The target was the hemerythrin-like domain-containing protein of Aquisalimonas sp. 2447.

Target sequence: MADLTDKMRLERCRIIRLLDLQLGSRPGTSEWNDGLNQLERIVERQFAREDDLVLGARCAPNGQGYVRDLYTQVAELRGRVPRLFSEARASNPDMAFMGYLRLSVTLRRWADFLERGI

Starting nanobody, numbered sequentially along the chain: QVQLQESGGGLVQPGGSLRLSCAASGFTGRLILAGWFRQAPGKEREFVAASDIEYGITNYADSVKGRFTISTDNAKNTVYLQMNSLNSGDTAVYYCAAEYDYRGGGYGSNDKLYWGQGTQVTVSS

Predicted structure:
Amino acid sequence: MADLTDKMRLERCRIIRLLDLQLGSRPGTSEWNDGLNQLERIVERQFAREDDLVLGARCAPNGQGYVRDLYTQVAELRGRVPRLFSEARASNPDMAFMGYLRLSVTLRRWADFLERGI
Amino acid sequence: QVQLQESGGGLVQPGGSLRLSCAASGFTGRLILAGWFRQAPGKEREFVAASDIEYGITNYADSVKGRFTISTDNAKNTVYLQMNSLNSGDTAVYYCAAEYDYRGGGYGSNDKLYWGQGTQVTVSS
């Protein structure tokens, strides 16, 4: 449990850094698209790791109800993420930037929620 | 249902200033993301400015950088655009956009971007 929490904290820091680095490029450039692709791969990997945690918690003999509630709330934020990546790839660069800001807020909230809940 | 309404538009001489406001009606929660867009006749809507209120990230279109400032009053759920050194290229209908957190505590939103009705800005000499 502590080792998984430390791993998730490190990956959250990496995701936040990638969100900051994305602002060094402009929508409509290859840099922008490459940054989003890298970010999406890392986010998807972290979400899969979280799925393993939820499955483990449900199967544990003394699984915690608040852990299950925690990951239910996290699932709501995660459910927005695929659409927000699509919005950040919008063909109109100005709409893509607004989509990126919404993605950034959502991922930062996801990270903040997990920091407080663990 | 949240309704956004811009105000503060009007006729101004080149080099002048205007301050646009965007007020929400209905239950909104806390403002988390704000933006301004504009549309000139015969053109597509274009981005002007945006702010991530929680994390302090702002960005501006190149054409307005240094002249326009987005700001917010979170206690009033109001978004502002200070426009200085206006020129004829700034003539447009200006729209605000906002996203709100309805849960309190900063962790939930309805995942919806609300748009205002628009206010006309005309720069003429």

All structures, gains, losses and neutral effects described here were computed, not measured.

Round 1 made the change L33M in the binder's CDR1. The starting design had no reliable placement on the target, so L33 had no known contacts. For binding to the target, L33M was predicted to be detrimental. The variant could not be placed either, leaving no contacts to explain the loss.

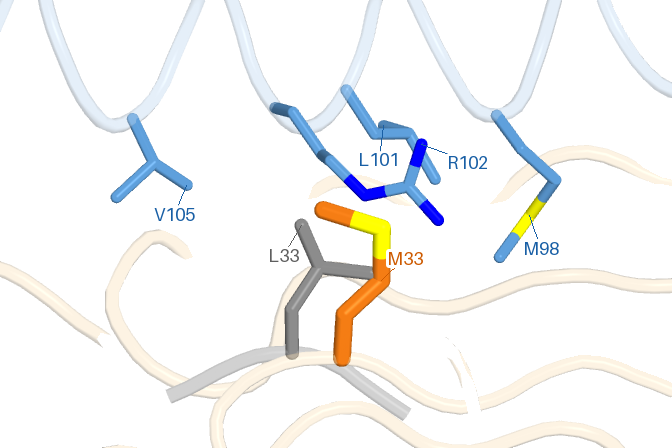
L33M near target M98, L101, R102 and V105, with the old side chain gray, the new one orange and target residues blue. The close-ups each come from a single predicted structure, whose polar contacts are dashed; the text follows the consensus of the predictions, so the two can differ.

Round 2 tried L33F at the same leucine. This variant was thought to leave the binder less able to bind the target. Its placement remained uncertain, and a bulkier aromatic side chain appeared to be no remedy.

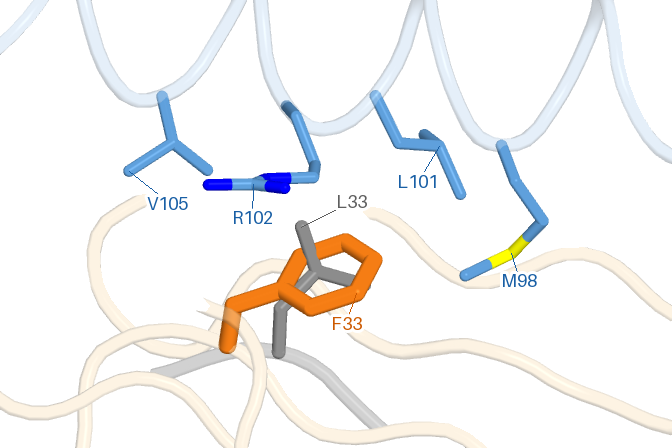
L33F near target M98, L101, R102 and V105.

Round 3 shortened that leucine with L33A. Predicted binding improved, and the variant became the parent sequence. The binder now settled on the target, although A33 itself made no consistent contact. Since methionine and phenylalanine had both done worse, the likely benefit was the removal of obstructing bulk.

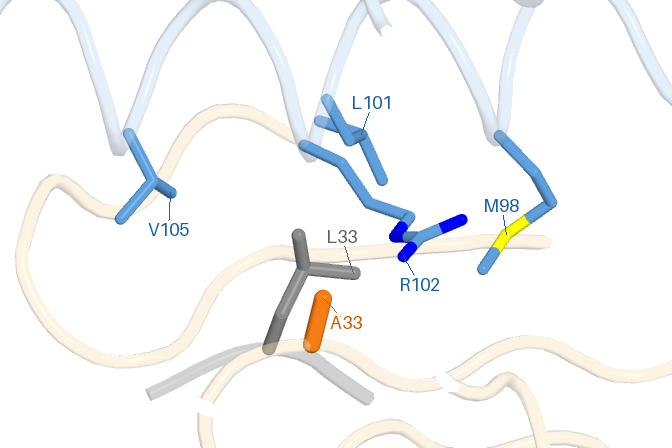
L33A near target M98, L101, R102 and V105.

Round 4 combined R30Y in CDR1 with D101L in CDR3. Binder R30 lay near the similarly charged target R109, while binder D101 had no lasting contact. Introduced into the parent sequence, the pair produced a large loss in predicted binding. The complex was no longer well defined, and this round could not separate the two effects.

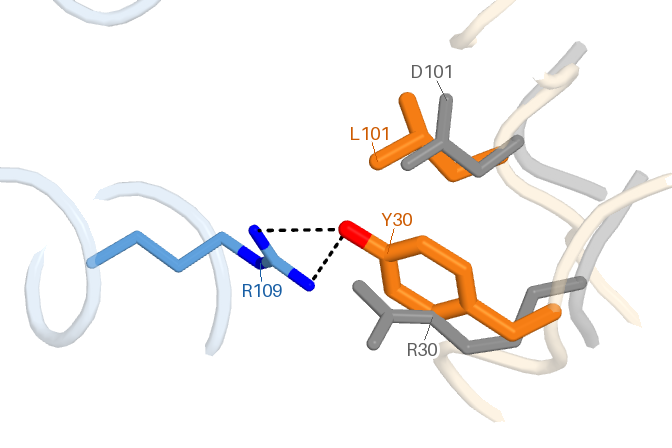
R30Y and D101L, with target R109.

Round 5 paired I32L in CDR1 with S109D in CDR3. Binder I32 rested against target V105, and binder S109 grazed target E76 and R80. The resulting complex was predicted to bind far less tightly than the parent's. No dependable arrangement emerged. Leucine's different branching may have fitted poorly, or the new acid may have repelled E76.

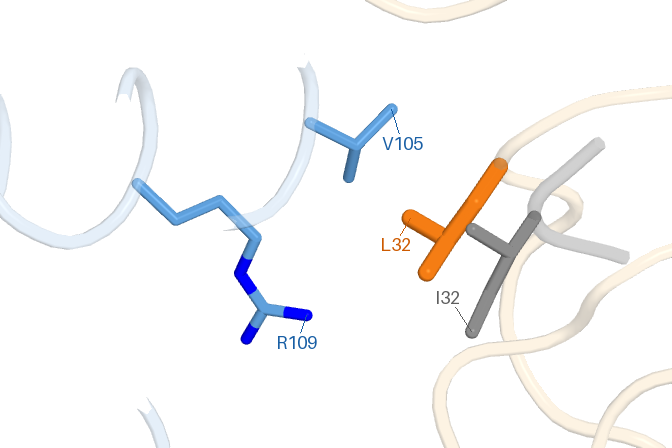
I32L, with target V105 and R109.

Round 6 introduced S51R in CDR2, where the serine brushed target L101. The change was predicted to be strongly detrimental to binding. The binder lost its defined position, plausibly because a long, charged side chain was hard to accommodate beside a hydrophobic patch on an arginine-rich surface.

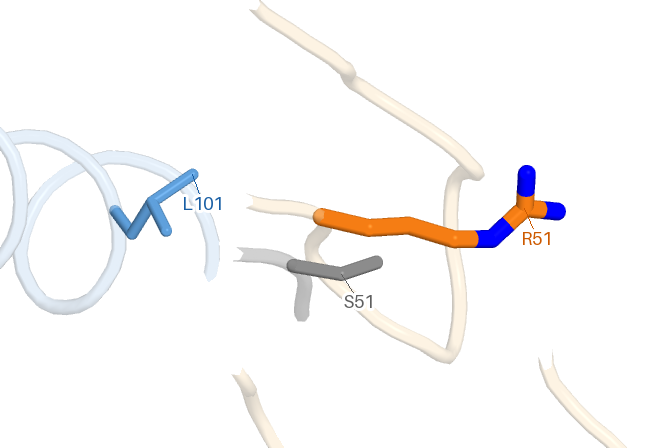
S51R beside target L101.

Round 7 made two CDR3 changes, R103D and Y107P. Binder R103 had no persistent partner, whereas binder Y107 lay against target L77 and R109. The variant was expected to be much less able to bind the target, and it could not be docked reliably. Proline would remove the aromatic surface and constrain the loop, though the charge reversal may also have contributed.

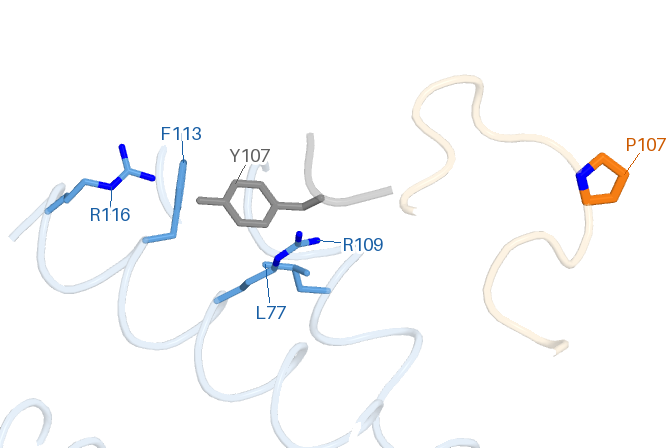
Y107P laid onto the earlier design's pose, with target L77, R109, F113 and R116.

Round 8 tested R30Y alone, replacing the binder arginine near target R109. Modelled binding was sharply reduced, and the placement again became uncertain. This change was therefore enough to cause a loss like that of round 4, leaving the effect of D101L unknown. The apparent charge repulsion did not explain why arginine was preferred.

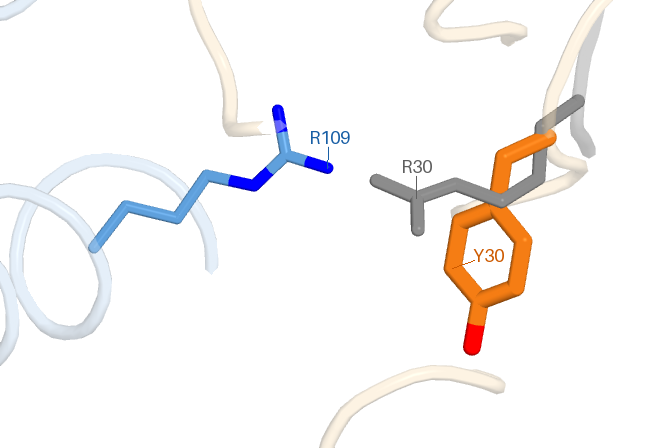
R30Y beside target R109.

Round 9 combined E99T and K112I in CDR3. Binder E99 formed salt bridges with target R80 and R102 and also leaned on the latter, which binder K112 only skimmed. Together the changes produced a large predicted loss in binding, with no settled complex. Removing an acid that paired with two arginines was the likeliest cause, although K112I was not tested separately.

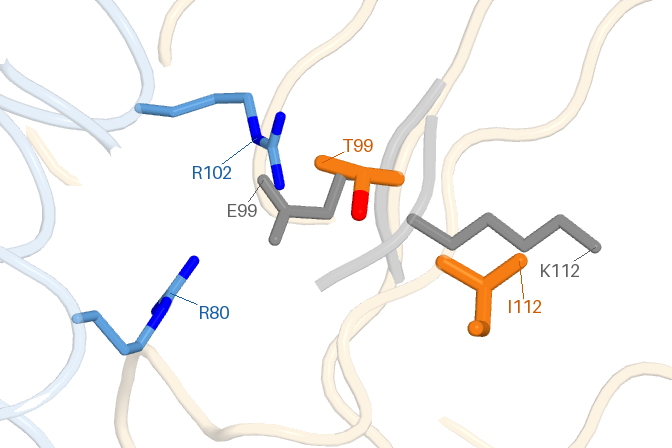
E99T and K112I laid onto the earlier design's pose, with target R80 and R102.

Round 10 made the change E99D, shortening the acid that bridged target R80 and R102. This complex was predicted to bind more tightly than the parent's, and E99D was carried forward. D99 kept both salt bridges and the packing against R102. In CDR1, R30 came to rest against target R109, the L31 backbone hydrogen-bonded to that arginine, and I32 reached target R102. Binder F47 lost contact with target F97, and binder Y55 lost a hydrogen bond to the target R109 backbone. The shorter acid probably let CDR1 sit closer while preserving the charge pairing.

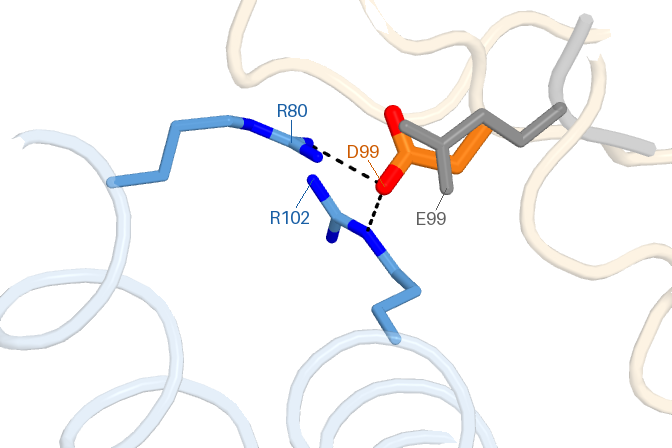
E99D with target R80 and R102.

Round 11 returned to R30Y in the new parent sequence, where binder R30 packed against target R109 despite their shared charge. For binding to the target, the change was computed to be detrimental. Y30 made only glancing contact with R109, and binder I32 lost its contact with target R102. Arginine, disfavored by charge alone, perhaps suited CDR1's fit better than a rigid ring in both backgrounds.

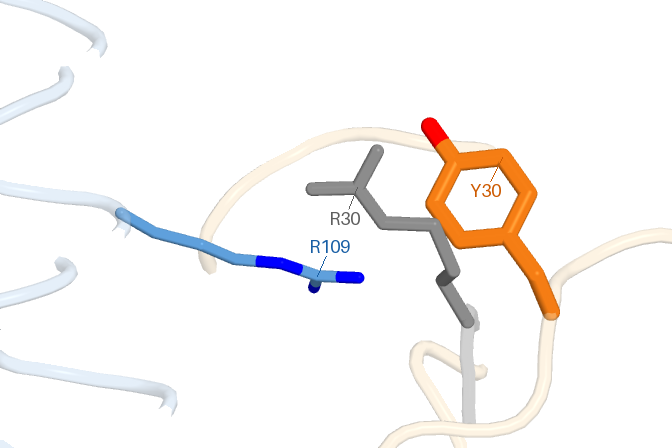
R30Y beside target R109.

Round 12 paired I32V in CDR1 with D52G in CDR2. Binder I32 contacted target R102 and V105, and binder D52 also sat against V105. The variant was predicted to be better able to bind the target and became the parent sequence. V32 retained both contacts, G52 lightly touched target L101 and V105, and binder A33 gained packing against target R102. Trimming bulk and removing a charge beside hydrophobic V105 may have allowed a closer fit, but neither change could be credited alone.

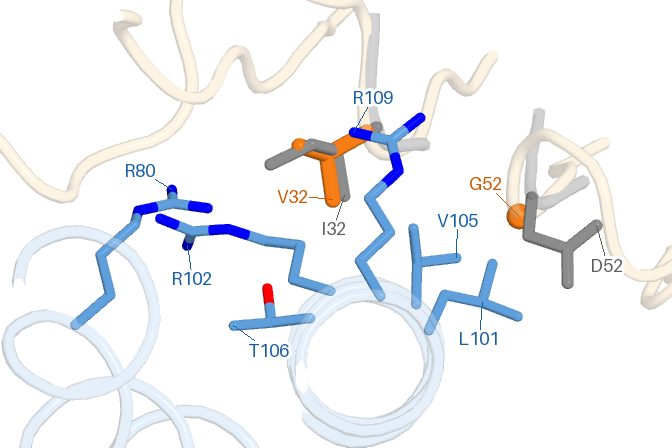
I32V and D52G, with target residues including L101, R102 and V105.

Round 13 made Y100F and Y102P in CDR3. The backbone of binder Y100 hydrogen-bonded to target R80, and binder Y102 grazed target E76. Computed binding was greatly reduced. F100 and P102 each only brushed R80, and binder D111 and L113 lost their hydrogen bond and packing, respectively, with target R102. In CDR2, Y55 regained its bond to the target R109 backbone and I57 met target R108. The pattern suggested that CDR3 had shifted away from R102.

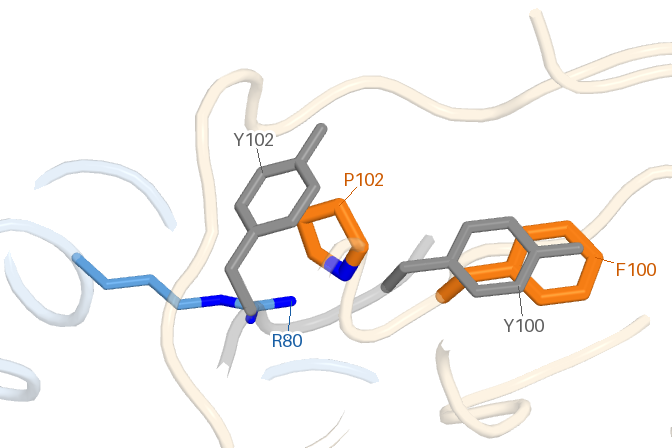
Y100F and Y102P, with target R80.

Round 14 isolated Y100F, at the residue whose backbone bonded to target R80. Introduced into the parent sequence, it produced essentially no net change in predicted binding and was not kept. F100 made only light contact with R80, so the hydroxyl and that hydrogen bond seemed dispensable. This pointed to Y102P, alone or in combination, as the problem in round 13, perhaps through proline's restriction of the backbone.

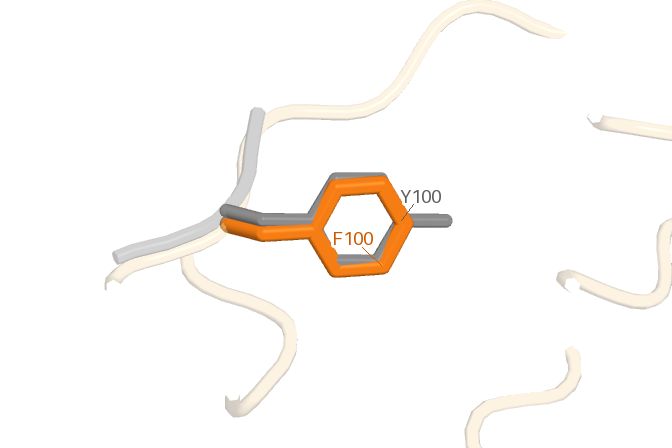
Y100F, with no target residue close enough to be drawn.

Round 15 tried G104T in CDR3, where the glycine backbone hydrogen-bonded to target E76. The complex was predicted to bind about as tightly as the parent's, and the parent sequence was retained. T104 merely grazed E76, suggesting that this bond contributed little.

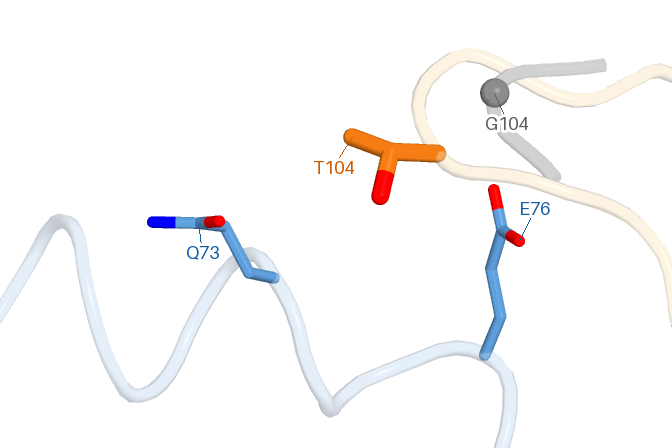
G104T near target Q73 and E76.

The best design came from round 12. It carried I32V, L33A, D52G and E99D, had a confidently modelled interface, and was predicted to bind far better than the start.

Final sequence: QVQLQESGGGLVQPGGSLRLSCAASGFTGRLVAAGWFRQAPGKEREFVAASGIEYGITNYADSVKGRFTISTDNAKNTVYLQMNSLNSGDTAVYYCAADYDYRGGGYGSNDKLYWGQGTQVTVSS

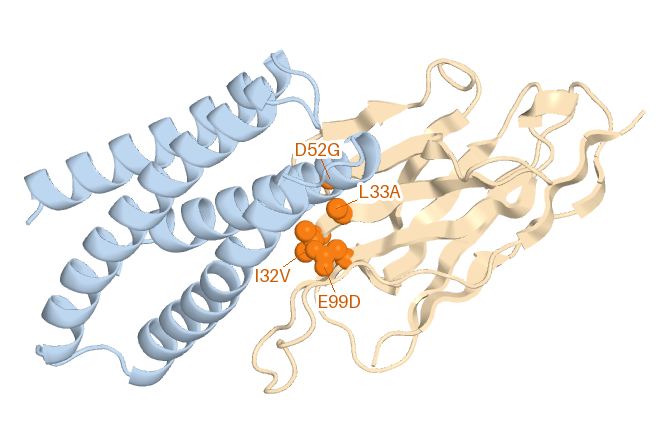
The final complex, with the target pale blue, the binder pale orange and side chains that differ from the start as orange spheres.

Against this helical, arginine-rich surface, the predictions favored well-placed acids. Binder D99 bridged target R80 and R102, with aspartate preferred over glutamate, while binder E54 and D101 paired with target R109. Around target L101, R102 and V105 they favored small side chains: alanine at binder position 33, and valine at 32 together with glycine at 52. Arginine was preferred over tyrosine at 30.

Hydrophobic contacts completed the modelled interface, though these positions were never varied: binder F37 and W115 on target M95, A50 on target F97, I57 on target L101, Y55 on target V105 and R108, and L113 on target R102. Binder positions 100 and 104 tolerated phenylalanine and threonine without gain. The predictions argued against larger side chains at 33 and arginine at 51 and, on the weaker evidence of paired changes, against losing the acid at 99, introducing proline at 102 or 107, or combining I32L with S109D.